# Fitting a nanobody to a LuxR-type helix-turn-helix domain

A phenylalanine on a helix was the centerpiece of this site, with an arginine, an aspartate and an asparagine close by. It belonged to the target, a bacterial HTH luxR-type domain-containing protein, and the binder was a 116-residue nanobody. Nothing was measured experimentally; the structures and binding effects were all computational predictions.

Target sequence: MAMPGTSRTTDSPRGVRLTPTEVKVLSLIAQGHSSQEAADKMVVSKRTVDFHLANIYQKLQVNNRVQALRAATRLGLIPFEPFFGHGQGEA

Starting nanobody: QLQLVESGGGLVQAGGSMRLSCAASGTISLYVMGWHRQAPGKQRELVAKIADDATIYDDSVKGRFTISRDNTKNTVYLQMNSLKVEDTAVYYCAAGPVVSPRRWYWGQGTQVTVSS

In silico complex, binder last:
């Protein structure tokens, strides 16, 4: 169990736990895949990937994928280093 | 405007089962559909939500409750098994787009009371 410390907010961000599916989604995003590319690899719709991303953002109390990757890396929630600098278009 | 009407609530003994239904006035296939509940004196909390075939459940109901939907009937269901007294609440159906959650639509709610 990885309990990084006491909560400093009402939602206790340091106690955040991602499901195996959420980790898979976020890991694919960390590799530089778009939501559509992640959906293709998972054999699901883009809407399903975005559904999981929205839930991840809520759990991490962030607003976008870059913030989510930074928070997840800081908290040790994904198994490898995210890929940054991918030339994604406008959101 | 999407309108949502819940039904199926009532009184049930602990350990029992109940199925809630939520009829939508329009097409629901592109919405995130969900169930929330509010117990007396508590804030409304997520119970379950569904987009396409993906589901998310609150930990307190995982393994006991199942959310499902029938897009041809514009209806969302919540099957509640192994009910506990602490499941007593008003249950609300909700719908919103995946990307813009602030435009969620809500039903008026249906009372679920679990007696011991």
């Amino acid at each position: 169990m990885a309990m990084p410390g006491t909560s400093r907010t009402t939602d206790s961000p340091r106690g955040v736990r991602l499901t195996p599916t959420e980790v898979k989604v976020l890991s694919l995003i960390a590799q530089g895949h778009s939501s559509q590319e992640a959906a293709d690899k998972m054999v699901v719709s883009k809407r399903t990937v975005d559904f999981h991303l929205a839930n991840i953002y809520q759990k991490l109390q962030v607003n976008n994928r870059v913030q989510a990757l930074r928070a997840a890396t800081r908290l040790g929630l994904i198994p490898f280093e995210p890929f940054f600098g991918h030339g994604q278009g406008e959101a | 405007q999407l309108q949502l009407v819940e039904s199926g609530g009532g009184l049930v003994q602990a350990g029992g089962s109940m199925r809630l239904s939520c009829a939508a006035s329009g097409t629901i296939s592109l919405y995130v559909m969900g169930w929330h509940r509010q117990a007396p004196g508590k804030q409304r909390e997520l119970v379950a939500k569904i987009a396409d075939d993906a589901t998310i459940y609150d930990d307190s109901v995982k393994g006991r409750f199942t959310i499902s939907r029938d897009n041809t009937k514009n209806t969302v269901y919540l099957q509640m098994n192994s009910l506990k007294v602490e499941d007593t609440a008003v249950y609300y159906c909700a719908a919103g787009p995946v990307v813009s959650p602030r435009r969620w639509y809500w039903g008026q709610g249906t009372q679920v009371t679990v007696s011991s």

Numbering is sequential along each chain and follows no antibody scheme. In the starting model, that phenylalanine, target F51, was surrounded by binder V32 from CDR1, K49, A51, A54 and I56 from CDR2, and V98 from CDR3. Each candidate was built from and compared with the parent sequence, meaning the best design up to that point.

## Candidate 1: K49->S, A54->I, V98->N

All three original binder residues lay against target F51. K49 also hydrogen-bonded to target N55, and V98 touched target R47 and D50. With these edits in the binder, its affinity was predicted to fall, and the parent sequence was kept.

The model could not place this variant reliably. Serine was probably too short to reach target N55, and asparagine put a polar group beside an aromatic ring, but no single edit could be blamed.

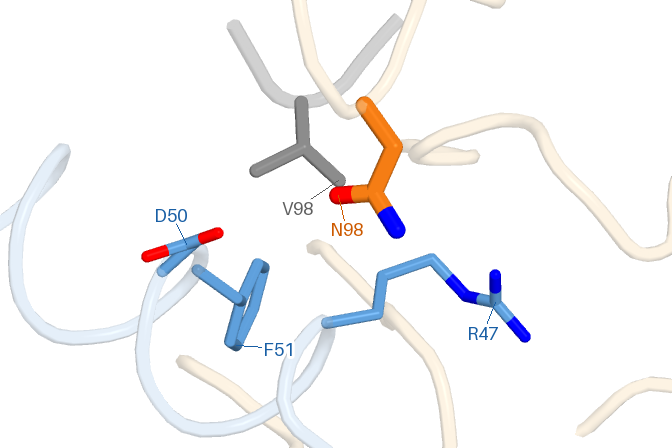
V98->N overlaid on the parent pose near target R47, D50 and F51, with the old side chain gray, the new one orange and target residues blue. Throughout, dashed lines are the polar contacts of just the one model drawn; the discussion ignores those that don't recur across predictions.

## Candidate 2: K49->I, A54->D, V98->H

These edits replaced the same three neighbors of target F51, including the lysine bonded to target N55. Per the model, binding moved downward relative to the parent sequence, so they were dropped.

No dependable complex emerged. Isoleucine cannot make a side-chain hydrogen bond, and aspartate is costly to bury against a phenyl ring. Either could have contributed, as could the more polar histidine.

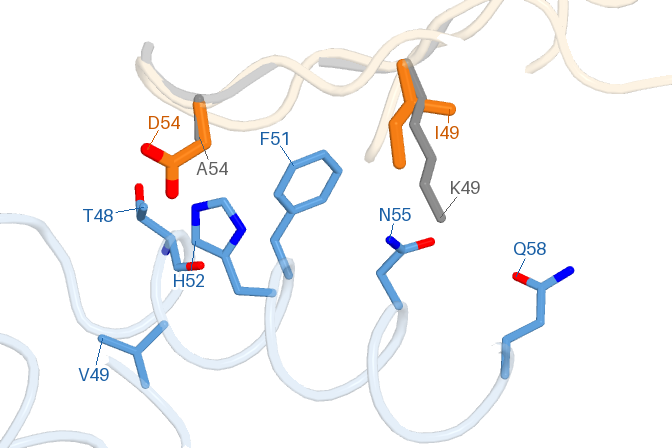
K49->I and A54->D overlaid on the parent pose, with target T48, V49, F51, H52, N55 and Q58.

## Candidate 3: A51->F

Binder A51, in CDR2, rested against target F51. The computed binding call for A51->F was weaker than for the parent sequence, and alanine stayed.

The new contacts were uncertain. Two aromatic rings can pack well, but only at a suitable distance and angle, and this position may not have offered a rigid ring that geometry.

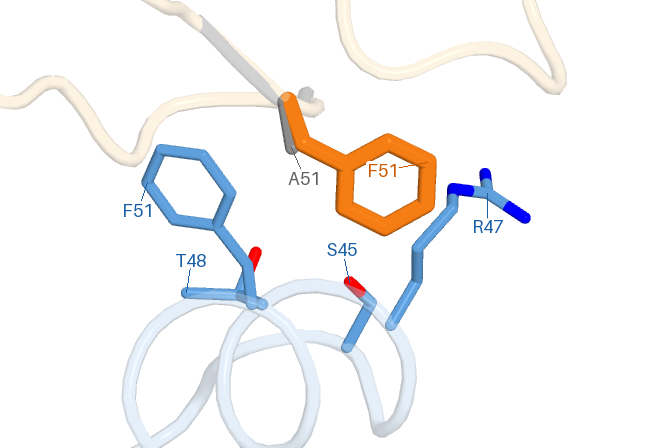
A51->F overlaid on the parent pose, with target S45, R47, T48 and F51.

## Candidate 4: L30->D, T55->I, V98->I

Binder L30 in CDR1 grazed target R47, binder T55 in CDR2 grazed target F51, and binder V98 sat against target R47, D50 and F51. The combined change was predicted to hurt binding and was not kept.

An aspartate near an arginine looks attractive on paper, but there was no trustworthy pose to show a salt bridge. Isoleucine at binder position 98 may have crowded a snug contact, though its effect was not isolated.

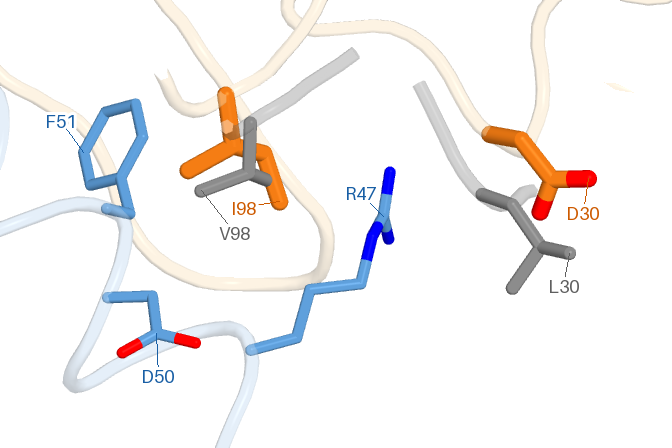
V98->I and L30->D with target R47, D50 and F51.

## Candidate 5: V99->L

Binder V99, in CDR3, had no consistent contact with the target. Once the binder carried V99->L, its predicted affinity rose, and this candidate became the parent sequence.

The leucine packed against target D50 and A54. Leucine extends one carbon farther than valine, and that reach probably let a previously idle position cover more of the helix surface.

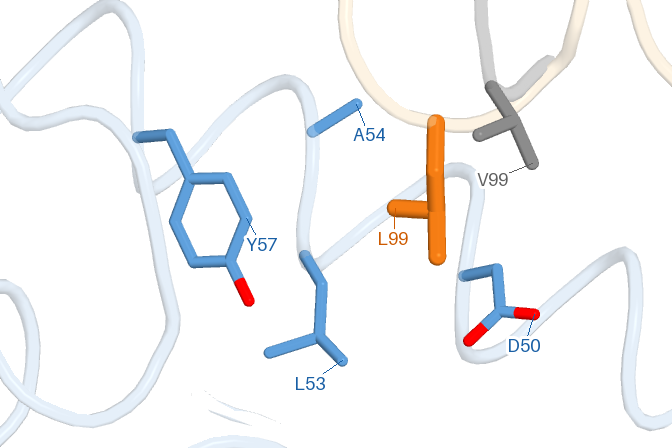
V99->L with target D50, L53, A54 and Y57.

## Candidate 6: A51->V

This edit added two methyl groups to binder A51, which touched target F51. Modelled binding moved sharply downward from the parent sequence, and the edit was discarded.

The binding geometry was unresolved. Valine branches right next to the backbone, so it may have put bulk where the loop had little room. That would be a problem of shape more than of total size.

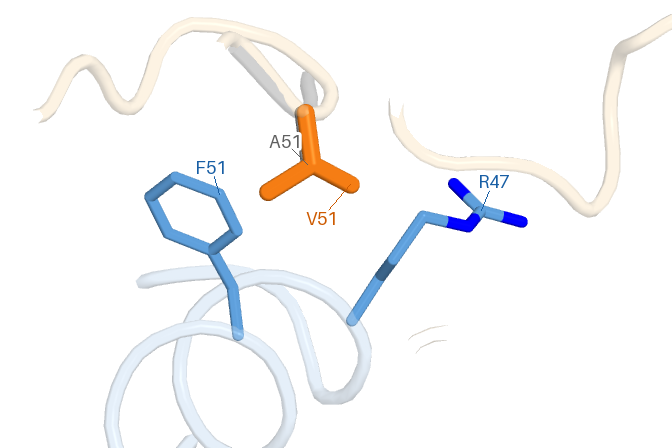
A51->V overlaid on the parent pose, with target R47 and F51.

## Candidate 7: I56->V

Binder I56, in CDR2, spanned target F51 and N55. For I56->V, the prediction was greatly weakened binding, so the parent sequence stood.

The variant had no reliable docked arrangement. Valine keeps isoleucine's branching but lacks one carbon, which suggested that the tip of the isoleucine supplied important packing.

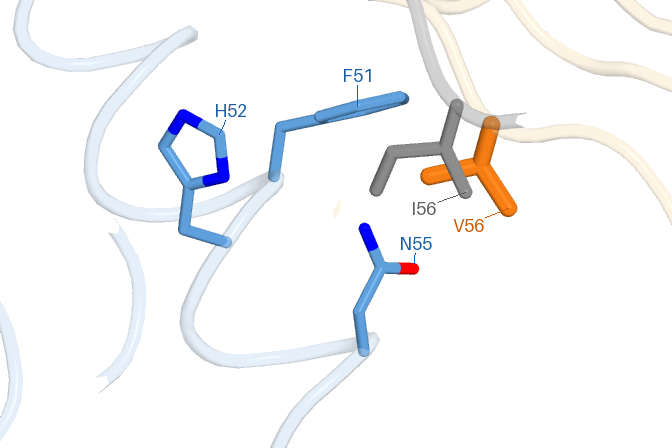
I56->V with target F51, H52 and N55.

## Candidate 8: A54->V, I56->L, S100->N

Binder A54 and I56 both lay on target F51, with I56 also meeting target N55, while binder S100 in CDR3 made no lasting contact. Together these edits badly hurt predicted binding, and none was retained.

New contacts could not be assigned. Leucine has isoleucine's volume with different branching, so a strict shape requirement at binder position 56 would fit both this result and candidate 7. The other two edits remained possible causes.

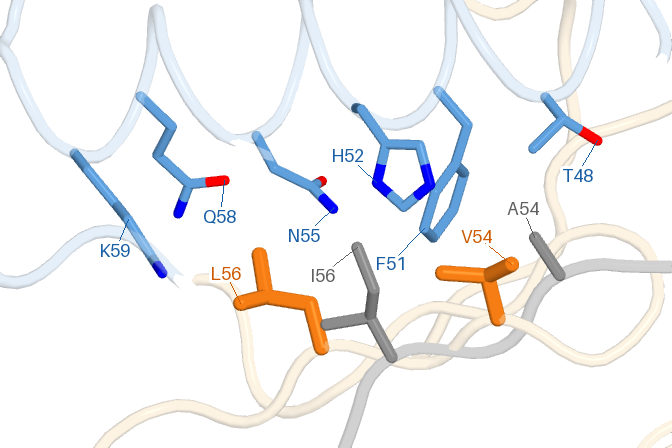
A54->V and I56->L with target T48, F51, H52, N55, Q58 and K59.

## Candidate 9: L30->D, L99->P, S100->D

Binder L30 only brushed target R47, binder L99 covered target D50 and A54, and binder S100 had no regular partner. With all three edits, affinity was expected to fall steeply, and the parent sequence was left alone.

The model found no convincing pose. Proline would likely have given up the leucine's reach and constrained the CDR3 backbone, but the two added negative charges could also have mattered.

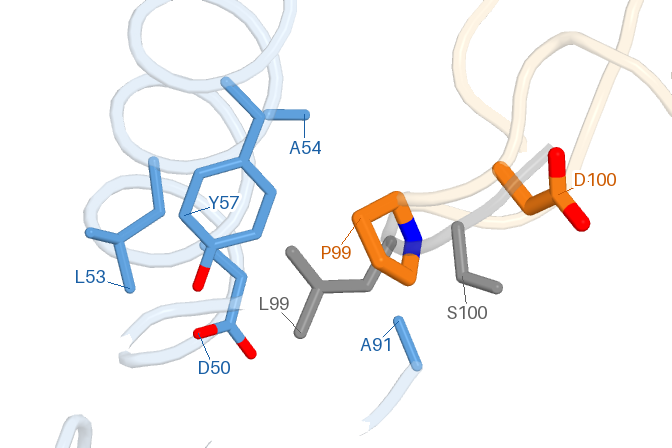
L99->P and S100->D overlaid on the parent pose, with target D50, L53, A54, Y57 and A91.

## Candidate 10: D52->Q

Binder D52, in CDR2, formed a salt bridge with target R47, packed against it, and hydrogen-bonded to target S45. Per the model, binding after D52->Q dropped far below that of the parent sequence, so aspartate stayed.

The complex was too uncertain to read contacts from. Glutamine can hydrogen-bond but is longer and neutral, making the lost charge pairing a likely explanation.

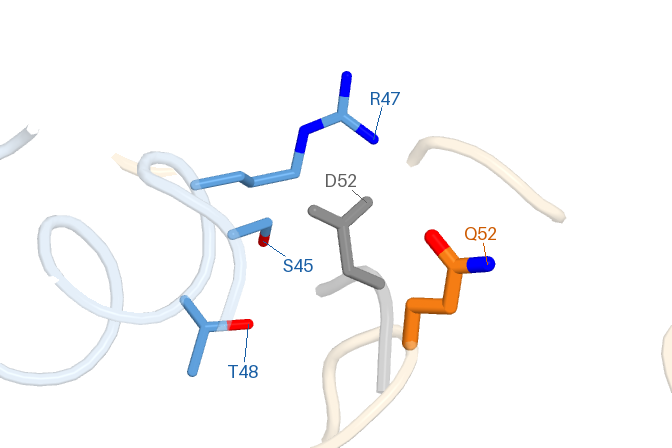
D52->Q with target S45, R47 and T48.

## Candidate 11: S29->T

Binder S29, in CDR1, made only glancing contact with target R47. The computed call on S29->T was weakened binding, and the edit was set aside.

No pose was well supported, and so marginal an original contact did not explain the loss.

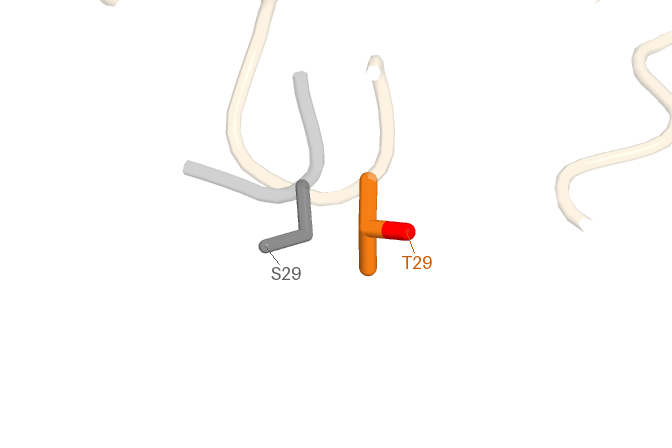
S29->T, with no target residue close enough to be drawn.

## Candidate 12: A51->W

Here the largest side chain replaced binder A51, next to target F51. The change was predicted to hurt binding severely, and the parent sequence remained.

The nanobody could not be positioned with confidence. Taken with candidate 3, this suggested that broad, rigid rings fitted poorly at this spot.

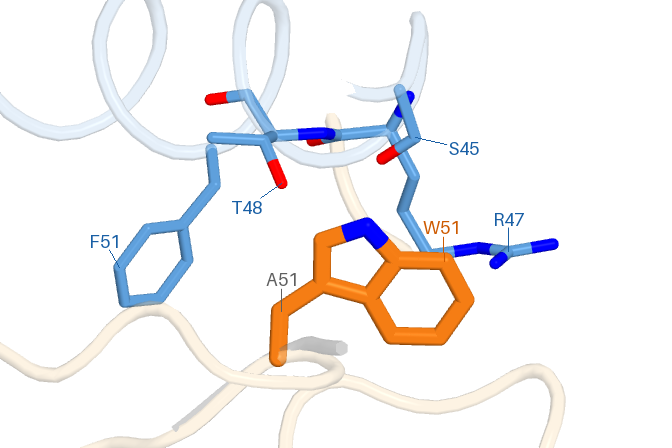
A51->W overlaid on the parent pose, with target S45, R47, T48 and F51.

## Candidate 13: D53->H

Binder D53, in CDR2, had no persistent contact with the target. When the binder carried D53->H, its computed affinity fell a long way, and the edit was rejected.

There was no reliable pose, and direct contacts did not account for the result. An effect on loop shape or local charge was possible but untested.

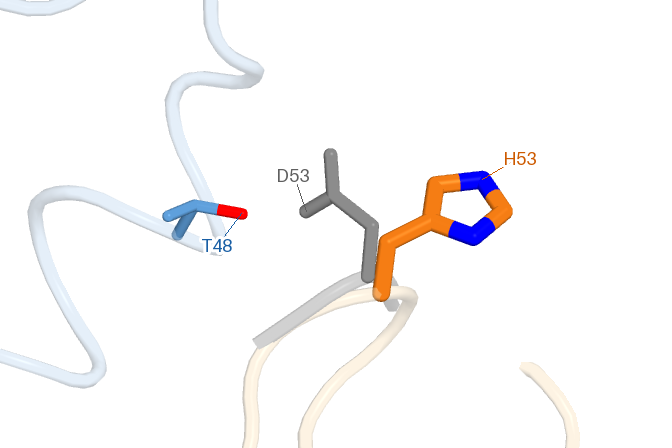
D53->H overlaid on the parent pose, with target T48.

## Candidate 14: D52->S

This edit put a small hydroxyl side chain in place of binder D52, the partner of target S45 and R47. In the model, binding moved strongly downward relative to the parent sequence, which was kept.

The interface was again poorly defined. A longer and a shorter neutral replacement had now both failed, pointing to the negative charge opposite target R47 as the probable requirement.

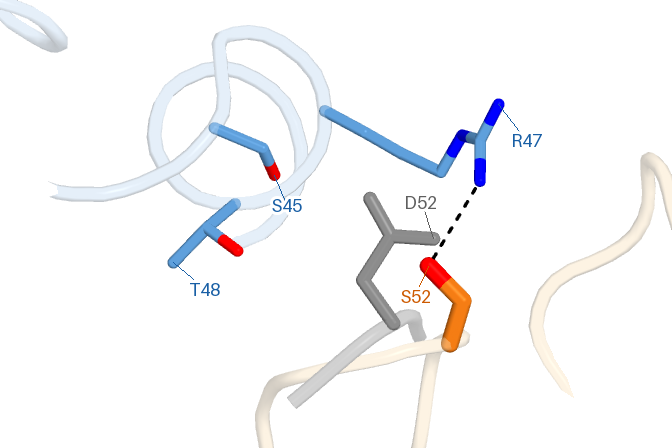
D52->S with target S45, R47 and T48.

## Candidate 15: A51->L

Leucine replaced binder A51, whose packing partner was target F51. The predicted binding call was an improvement, and this candidate became the parent sequence, carrying both V99->L and A51->L.

Binder L51 packed against target R47 as well as F51, and binder I56 gained a contact with target H52. Binder D52 lost its hydrogen bond to target S45 and its packing on R47 but kept the salt bridge, consistent with charge being its main contribution.

Why leucine, when valine, phenylalanine and tryptophan all lost ground? It branches one carbon farther out than valine and is less bulky than the aromatics. It could plausibly clear the backbone and then settle against both the phenyl ring and the arginine's aliphatic stem.

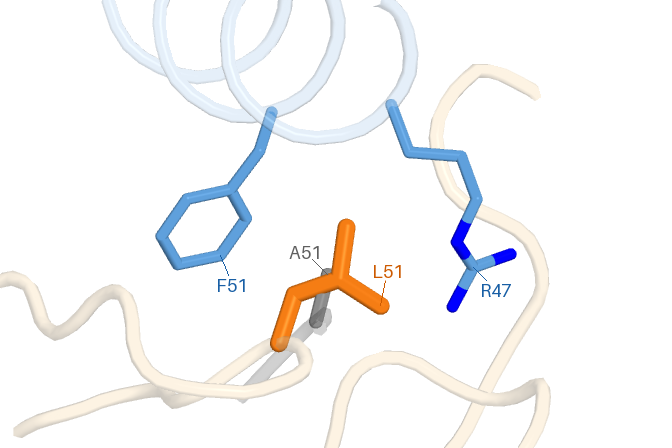
A51->L with target R47 and F51.

## Candidate 16: V32->T, I50->T, L99->Y

Binder V32 packed against target F51, binder I50 in CDR2 only skimmed that residue, and binder L99 lay on target D50 and A54. This set of edits was predicted to help binding, and all three were kept.

Binder Y99 retained the leucine's contacts, reached target L53 and Y57, and hydrogen-bonded to target D50. The two threonines touched target F51 much as their predecessors had, and binder L30 gained a backbone hydrogen bond to target R47. Tyrosine offers both a broad ring and a polar group, which probably suited this mixed patch, but the gain could only be credited to the three edits together.

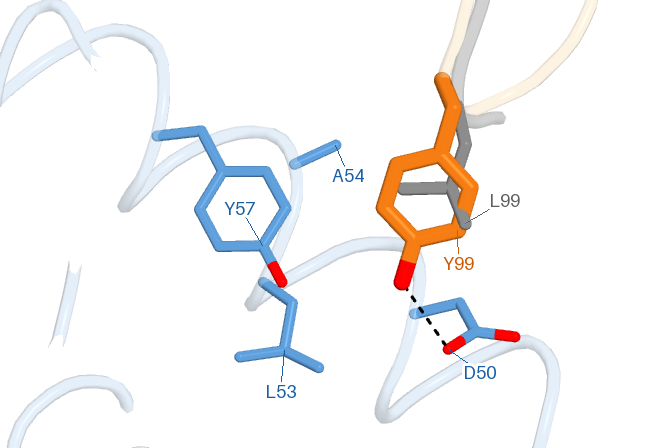
L99->Y with target D50, L53, A54 and Y57.

## The best design and what the target favored

Candidate 16 was the best overall, with predicted binding far better than the start and a confidently modelled interface. It differed from the starting nanobody by V32->T, I50->T, A51->L and V99->Y.

Final nanobody: QLQLVESGGGLVQAGGSMRLSCAASGTISLYTMGWHRQAPGKQRELVAKTLDDATIYDDSVKGRFTISRDNTKNTVYLQMNSLKVEDTAVYYCAAGPVYSPRRWYWGQGTQVTVSS

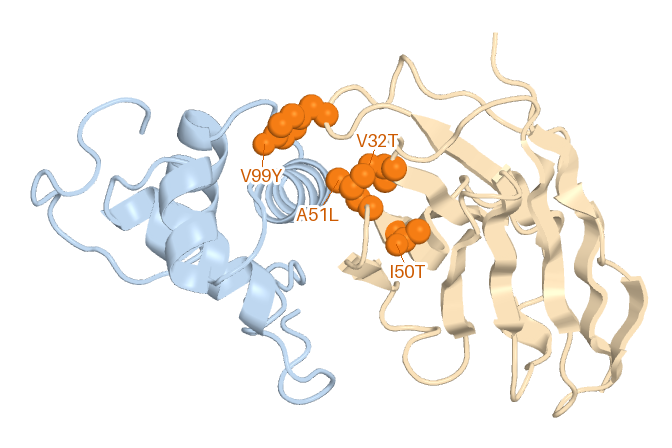
The whole final complex, with the target pale blue, the binder pale orange and side chains that differ from the start shown as orange spheres.

The predictions favored a close, mostly nonpolar enclosure of target F51, built from binder T32, K49, L51, A54, I56 and V98. Shape appeared to matter greatly: leucine was the best residue tried at binder position 51, and isoleucine at 56. Binder K49, A54 and V98 were only changed in groups, so the case for each was less direct.

Around that core, the favored pattern was a negative charge at binder position 52 facing target R47, a hydrogen-bonding lysine at 49 facing target N55, and a long side chain at 99. Leucine there reached target D50 and A54, while tyrosine, in the best combination, extended to target L53 and Y57.

The predictions argued against valine or aromatic rings at binder position 51, a shorter side chain at 56, and neutral residues at 52. They also favored leaving binder S29 and D53 alone, since an edit at either lowered predicted binding even though neither had much contact with the target.